Side-chain preferences of a nanobody against a tetratricopeptide repeat protein

The target was the tetratricopeptide repeat-containing protein from Prevotella communis.

Target sequence: MASIYYIDRIGKYQLACQCAEYAYNMEPDDDLNVYTYACSLYYVGRLDESLSLFLKISSKDINAIAYGEHGEGILYAKALINDSIYMMGVICQDKHQYNEAKEHFMKHLANRRRGQFSDFTKKQVMSHITSITKK

Starting nanobody, numbered sequentially rather than by an antibody scheme: QVQLQESGGGLVEAGGSLRLSCLGSGLIGRLNTVGWFRQAPGKEREFVASILTRGGSTNYADSVKGRFTISRDNAKNTVYLQMSSLKPEDTAVYYCAGRDFFGDEVWGQGTQVTVSS

This is the structural model for those sequences.
Amino acid sequence: MASIYYIDRIGKYQLACQCAEYAYNMEPDDDLNVYTYACSLYYVGRLDESLSLFLKISSKDINAIAYGEHGEGILYAKALINDSIYMMGVICQDKHQYNEAKEHFMKHLANRRRGQFSDFTKKQVMSHITSITKK
Amino acid sequence: QVQLQESGGGLVEAGGSLRLSCLGSGLIGRLNTVGWFRQAPGKEREFVASILTRGGSTNYADSVKGRFTISRDNAKNTVYLQMSSLKPEDTAVYYCAGRDFFGDEVWGQGTQVTVSS
């Protein structure tokens, strides 16, 4: 019942991580590959490796992401950077680094503009901040 | 996870054209595939068209080949379904759907297309 369901999800994430690692190794300059690999690392619990890759994306020149070989424009680049910042917040929070986590979530919110794409809602981000602040 | 929102449905005469839009709340490029499905009343949902977000390869159901075109506008984070030579048989609720890297599906709420004879 529940254990079978969890086993299926764990195997799914391990397989996705292996596939993402392969794609990343073949095309490490494709920022979407970096982002996808970073996400898969988070879900399999490899937090420091995941954090390193999200930092790499968030520190990159936005024009290199937007207009480089694999770029899909400025909104694409802003989304990858800003959702990487959100994920850095999540990872820091999971590591009990609450000051750093709050800084990342606050930066994510400050970067949000009308029309900005994100996998995460403002409500989700505010929930993280509220949880951290009340500790 | 990306949320999908369809628009552009409506009433159109047979032989007419309509363009459906599918907008992502997050990057559609993070989905491996994005596609259109439709469901007429009392029928099972059926595949219409799909596009791979990497490389842009497209696939179509036989019933719509030559009449429908799926495309993606990366700058607008939108997938389109251009429908031409519409028939009453095309009347359905049209859903935008995608599959993420983990194999999980995401579905829009649907938009009604009605083709009058």
């Amino acid at each position: 019942m529940a254990s079978i369901y969890y086993i299926d999800r764990i195997g799914k994430y391990q397989l996705a991580c292996q596939c993402a690692e392969y794609a990343y190794n073949m095309e490490p300059d494709d920022d979407l590959n970096v982002y996808t690999y970073a996400c898969s690392l988070y879900y399999v619990g490899r937090l420091d490796e995941s954090l390193s890759l999200f930092l790499k994306i968030s520190s990159k020149d936005i024009n290199a992401i937007a207009y480089g070989e694999h770029g899909e424009g400025i909104l694409y680049a802003k989304a990858l950077i800003n959702d990487s910042i959100y994920m850095m917040g999540v990872i820091c929070q999971d590591k009990h680094q609450y000051n750093e986590a709050k800084e990342h979530f606050m930066k994510h919110l400050a970067n949000r503009r009308r029309g900005q794409f994100s996998d995460f809602t403002k409500k989700q981000v505010m929930s993280h901040i509220t949880s951290i602040t009340k500790k | 996870q990306v949320q999908l929102q369809e628009s552009g449905g409506g009433l159109v005469e047979a032989g007419g054209s309509l363009r459906l839009s599918c907008l992502g709340s997050g990057l559609i490029g993070r989905l491996n595939t994005v596609g259109w499905f439709r469901q007429a009343p009392g029928k099972e949902r059926e595949f219409v068209a799909s596009i791979l977000t990497r490389g842009g390869s497209t696939n179509y159901a036989d019933s719509v080949k030559g009449r429908f075109t799926i495309s993606r506008d990366n700058a607008k984070n939108t997938v389109y379904l251009q429908m031409s030579s519409l028939k009453p048989e095309d009347t359905a609720v049209y859903y935008c759907a995608g599959r993420d890297f983990f194999g999980d599906e995401v579905w829009g709420q649907g938009t009604q297309v009605t083709v009058s004879s």

All structures and effects on binding were computed from predictions of the interface, and none was measured.

1. The G26W variant was predicted to be a weaker binder than the starting design. In CDR1, G26 had only grazed target F117, S118 and D119, and with tryptophan the binder could not be placed reliably. The neighbouring binder residue S25 formed a backbone hydrogen bond with target S118, so a bulky ring may have disturbed a close approach of the main chains. The starting design remained the incumbent.

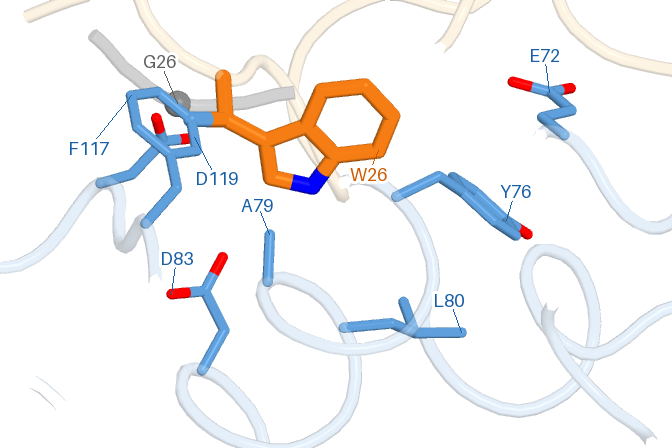
G26W near target Y76, F117 and D119, with the old side chain in gray, the new one in orange and target residues in blue. In every panel, a dashed line is a polar contact in that particular model; the text goes by what most predictions agree on, which may be fewer bonds.

2. Under R30P, F101L and F102L, predicted binding was worse. In CDR1, R30 had lain against target L32 and Y35 and formed a salt bridge with D119. In CDR3, F101 had covered target A16, C19, A20 and T36, while F102 met target Y13, A16, S40 and Y43. No dependable pose emerged, and the cost of losing the charge could not be separated from that of losing the rings.

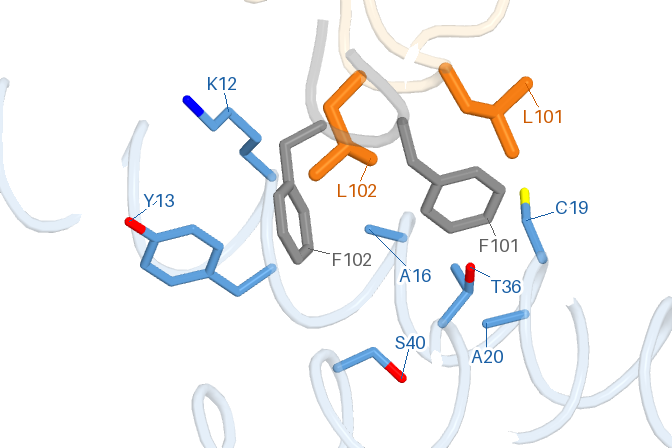
F101L and F102L, overlaid on the earlier pose, with target Y13, A16, T36 and S40.

3. Modeling suggested that, upon G29L, the binder gained a great deal of affinity. This CDR1 glycine had scarcely reached target L32, whereas leucine rested against target L32, E72 and Y76. The added hydrophobic side chain probably buried surface that glycine had left uncovered, outweighing the loss of a salt bridge between binder R72 and target E72. This design became the incumbent.

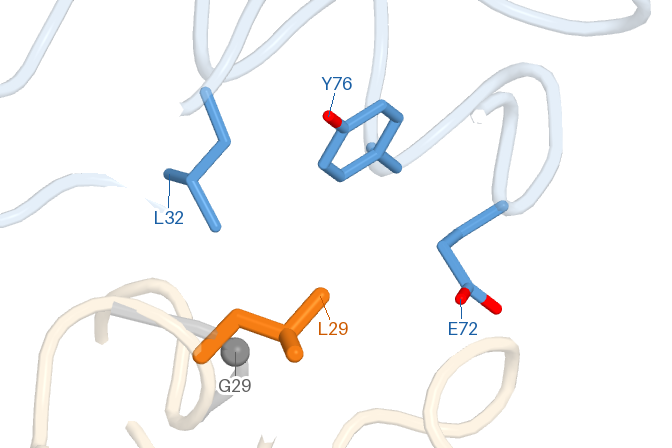
G29L with target L32, E72 and Y76.

4. The predicted outcome of L29G, R30F and F101L was a large loss of binding. The substitutions removed the new leucine contacts, the salt bridge to target D119 and the ring over target A16 and T36, leaving no credible pose. The return to glycine probably contributed, given design 3, but its share was unknown.

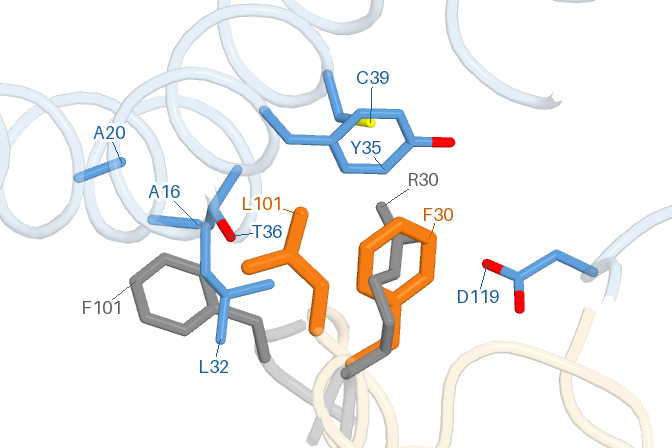
R30F and F101L, superimposed on the earlier pose, with target A16, Y35, T36 and D119.

5. The F101V variant was predicted to bind about as well as the incumbent. Valine kept the contact with target T36 but no longer reached A16, C19 or A20, which suggested that the ring's broad hydrophobic coverage added little. The substitution was not carried forward.

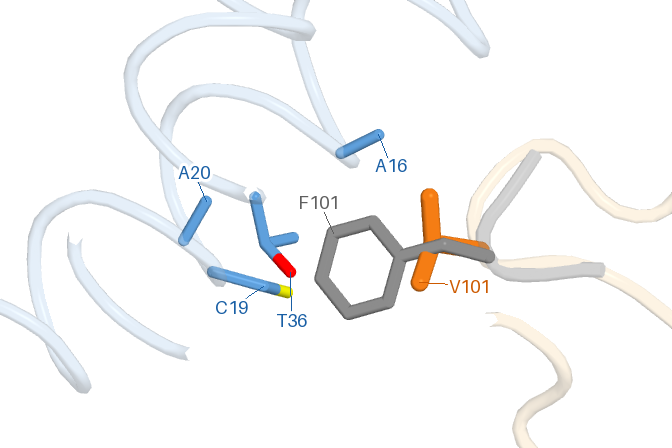
F101V with target A16, C19, A20 and T36.

6. Under L27F, R30G and D104W, computed binding was much worse. In CDR1, L27 had nestled against target Y76, A79 and L80. Binder R30 had paired with target D119, and D104 in CDR3 with target K12. Losing these salt bridges while enlarging the leucine could have been costly in several ways, and the complex was too uncertain to distinguish them.

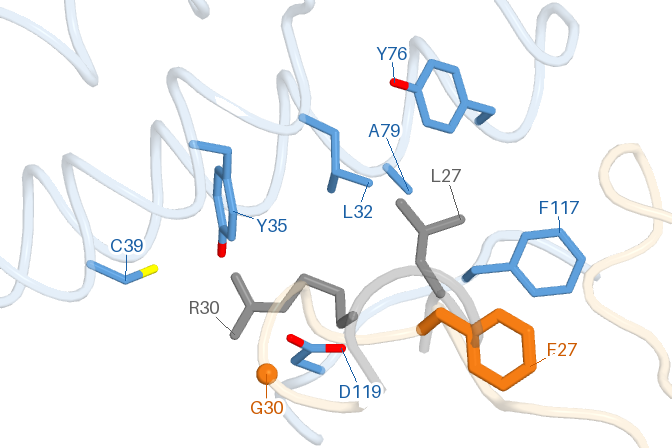
L27F and R30G, laid onto the earlier pose, with target Y35, Y76, A79 and D119.

7. Modeling suggested that, upon R30F, R54I and F101L, the binder lost much of its affinity. In CDR2, R54 had touched target L32 and formed a salt bridge with target D30, a pairing that isoleucine could not supply. With binder positions 30 and 101 also altered and no settled pose, the loss could not be assigned to any one substitution.

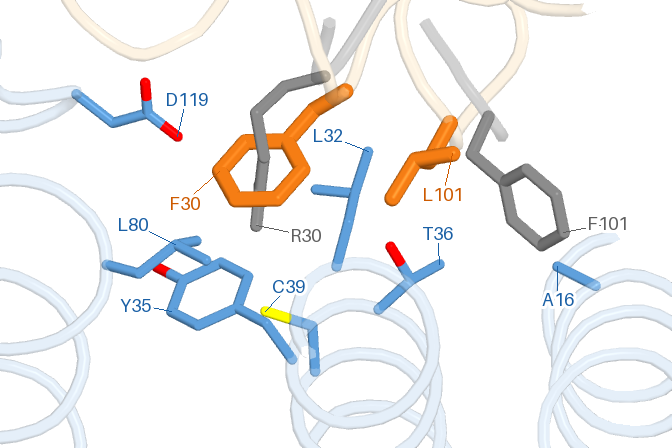
F101L and R30F, overlaid on the earlier pose, with target A16, Y35, T36 and D119.

8. The predicted outcome of R30F alone was a large loss of binding. Arginine had leaned on target Y35 while pairing with D119, and the phenylalanine variant had no reliable placement. A purely hydrophobic ring apparently could not replace a polar anchor near the acidic target residues D83 and D119. This substitution might have been enough to explain designs 4 and 7.

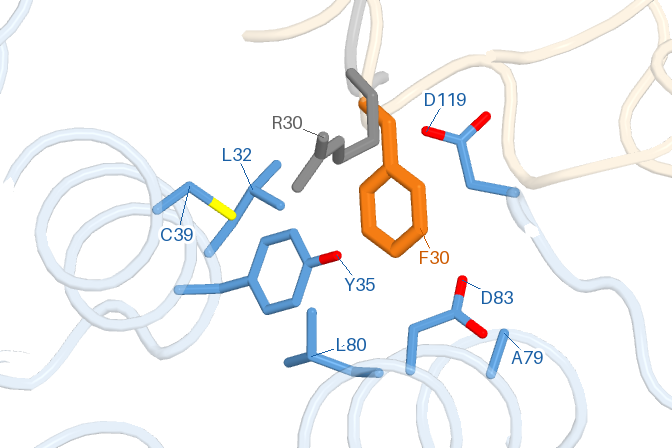
R30F with target L32, Y35, D83 and D119.

9. The F102D variant was predicted to be a far weaker binder than the incumbent. The CDR3 ring had sat against Y13, A16 and Y43 on the target's helices, and with aspartate no convincing complex formed. A short, charged side chain, costly to strip of water, was probably a poor match for this largely aromatic patch.

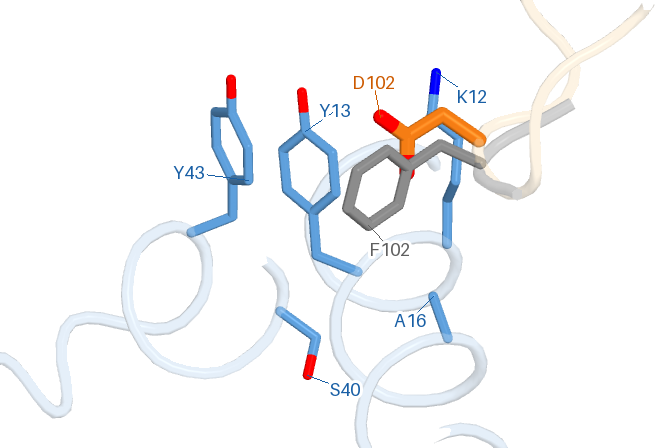
F102D, superimposed on the earlier pose, with target Y13, A16 and Y43.

10. Under F102R, predicted binding was worse. Arginine still reached target Y43 but gave up Y13 and A16, and binder F101 exchanged its contacts with target C19 and A20 for C39. The long chain and flat guanidinium group may have partly imitated a ring, which would explain a milder loss than with aspartate. The incumbent still carried only G29L.

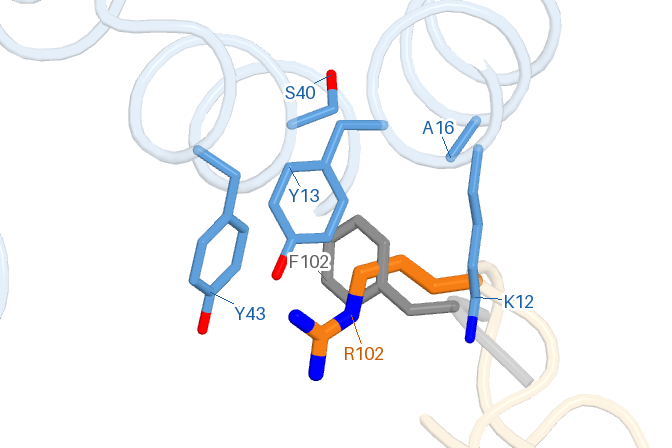
F102R with target Y13, A16, S40 and Y43.

11. Modeling suggested that, upon R30Y, the binder gained affinity. The salt bridge disappeared, but tyrosine lay against target L32, Y35, L80 and D119 and formed a hydrogen bond to D83. Elsewhere, binder V2 gained a backbone hydrogen bond to target D119 and binder L23 met target F117, while binder L27 lost touch with target L80. Because phenylalanine had fared so poorly in the same background, the hydroxyl appeared decisive, probably by giving the ring a polar anchor. This design became the incumbent.

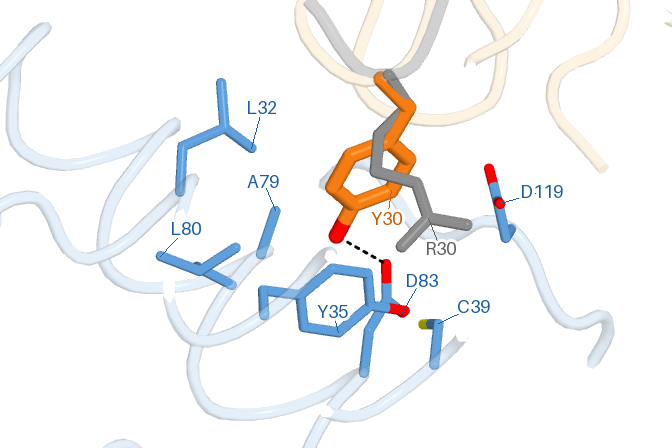
R30Y with target L32, Y35, L80, D83 and D119.

12. The predicted outcome of T33V, F101Q and D104E was a gain in binding. Binder position 33, in CDR1, made no lasting target contact before or after. Q101 surrendered the ring's contacts with target A16, C19 and A20, but stayed against T36 and formed a hydrogen bond to its backbone. Binder E104 preserved the salt bridge with target K12, and binder L27 picked up target F117. This comparison alone could not apportion the credit, and all three substitutions passed into the new incumbent.

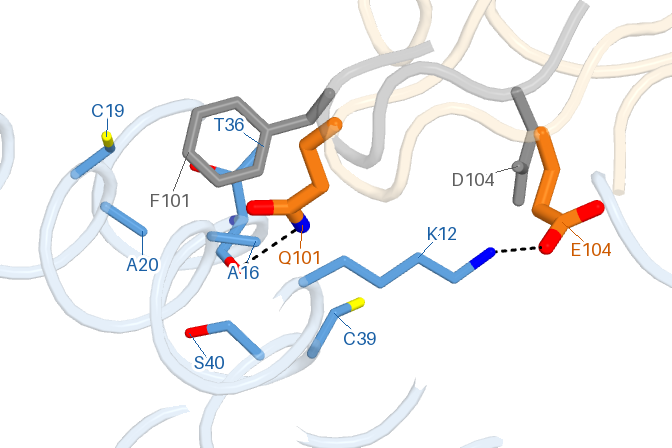
F101Q and D104E with target K12, A16, A20 and T36.

13. The Y30S variant was predicted to bind far more weakly than the incumbent, and its position on the target was uncertain. Serine retained a hydroxyl but was presumably too short to deliver it to target D83 or to fill the space among L32, Y35 and L80. The hydroxyl thus seemed to need the ring that carried it.

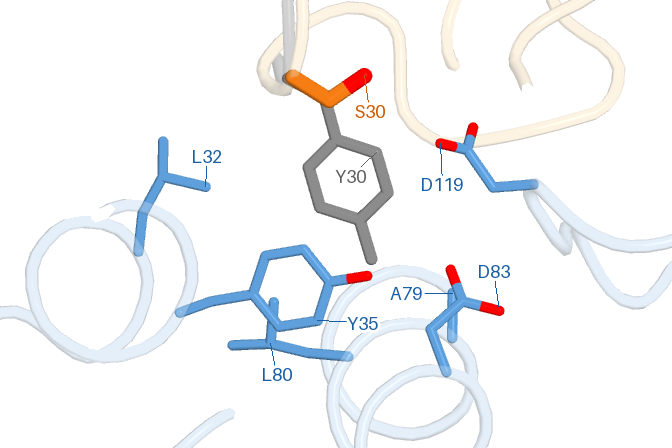
Y30S, laid onto the earlier pose, with target L32, Y35, L80 and D83.

14. Under Y30H, modelled binding was much worse. Histidine touched target Y35 and formed a hydrogen bond to D119, but lost L32, L80 and D83. The binder shifted, its V2 losing the hydrogen bond to target D119 and its L27 parting from target F117. A smaller polar ring apparently could not substitute for tyrosine's reach.

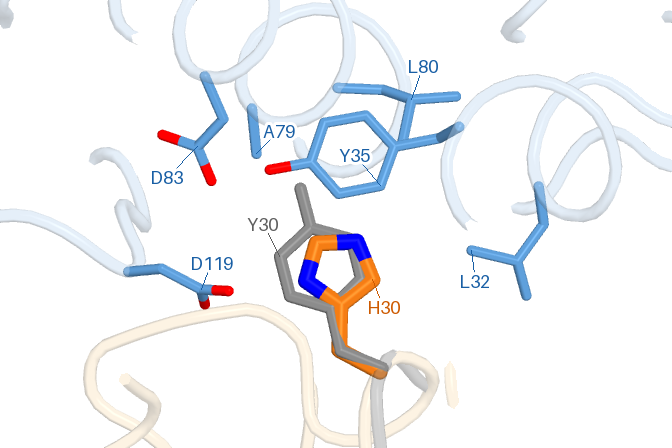
Y30H with target Y35, L80, D83 and D119.

15. Modeling suggested that, upon Q101L, the binder lost affinity. Leucine kept the contact with target T36 and added A16, but its side chain could not bond to the T36 backbone. Since leucine and glutamine are similar in size, the loss pointed to the amide as the useful feature.

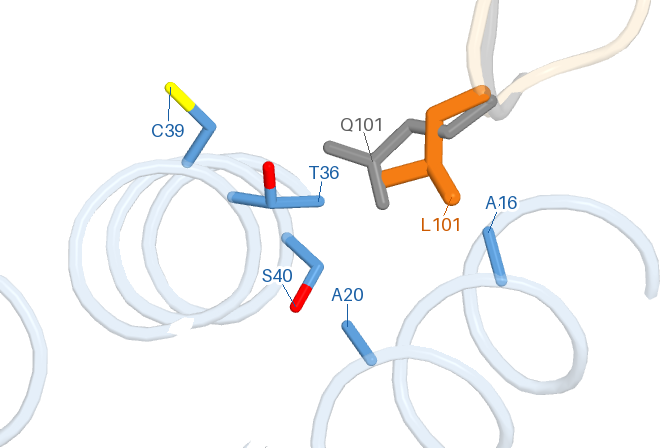
Q101L with target A16, A20 and T36.

16. The computed outcome of L27F was a large loss of binding. Phenylalanine kept leucine's contacts with target Y76, A79 and F117, added L80 and D83, and made a backbone hydrogen bond to D119. However, binder Y30 lost target L32 and L80 while gaining C39, and binder V2 lost its bond to target D119. The larger ring probably crowded the tyrosine, gaining its own contacts at the expense of more valuable ones.

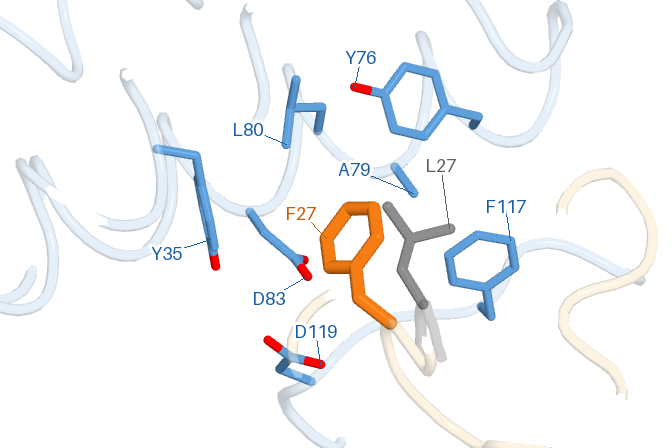
L27F with target Y76, A79, L80, D83 and F117.

17. The Q101H variant was predicted to be a weaker binder than the incumbent. Histidine stayed against target T36 without the backbone hydrogen bond. Binder L27 also lost target F117, and binder R54 lost a hydrogen bond to target N33. Polarity alone seemed insufficient, perhaps because the rigid ring could not orient a donor as flexible glutamine could.

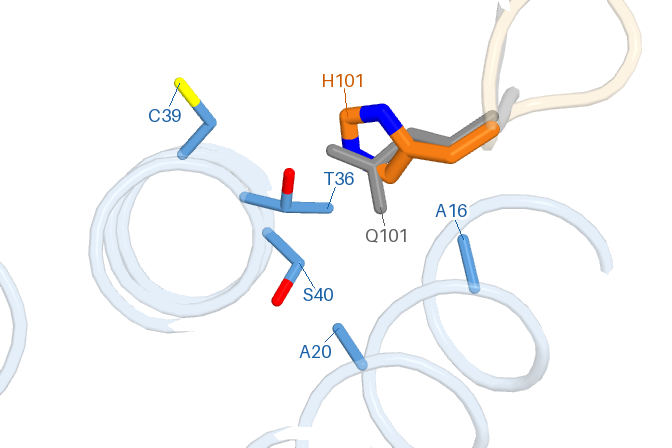
Q101H with target A16, T36, C39 and S40.

18. Under Q101F, predicted binding was worse. The restored phenylalanine touched target A16 and T36 but lacked the hydrogen bond to the T36 backbone. Because binder V33 and E104 remained, this reversal isolated position 101 and indicated that glutamine had contributed to the gain in design 12. The incumbent was retained.

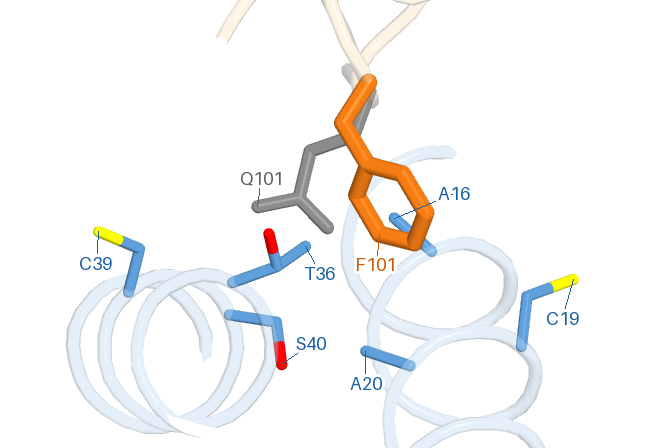
Q101F with target A16, C19, A20 and T36.

The best design overall was design 12, which carried G29L, R30Y, T33V, F101Q and D104E. Its interface was modelled with confidence, and it was predicted to bind far better than the starting nanobody.

Final sequence: QVQLQESGGGLVEAGGSLRLSCLGSGLILYLNVVGWFRQAPGKEREFVASILTRGGSTNYADSVKGRFTISRDNAKNTVYLQMSSLKPEDTAVYYCAGRDQFGEEVWGQGTQVTVSS

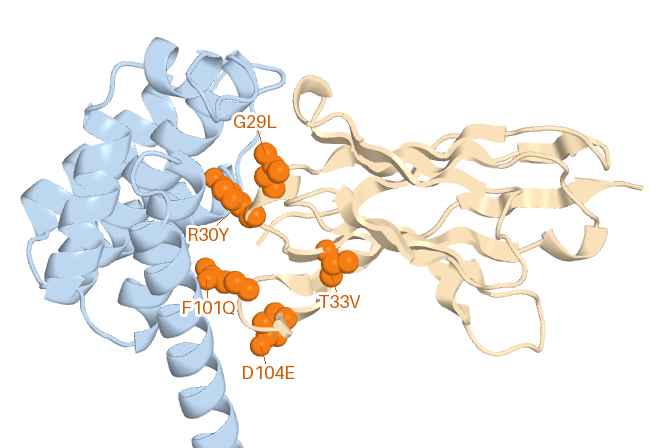
The whole final complex, with the target in pale blue, the binder in pale orange and the side chains that differ from the start as orange spheres.

In CDR1, the predictions favored leucine at position 29, against target L32, E72 and Y76, and tyrosine at 30, lying among target L32, Y35 and L80 with a hydrogen bond to D83. Arginine was a workable second choice at 30, whereas phenylalanine, serine and histidine were strongly disfavored. Extra bulk nearby was best avoided, with glycine preferred to tryptophan at 26 and leucine to phenylalanine at 27.

In CDR3, the predictions favored glutamine at 101, bonded to the backbone of target T36, over leucine, histidine or phenylalanine. At 102 they favored an aromatic ring against target Y13, A16 and Y43, and disfavored either charge. The best design also kept an acidic side chain at 104 for target K12, arginine at 54 for target D30, and framework backbone bonds to target S118 and D119, although none of these was tested alone. Overall, the predictions favored closely fitted hydrophobic side chains, together with polar groups long enough to reach target D83 and the T36 backbone.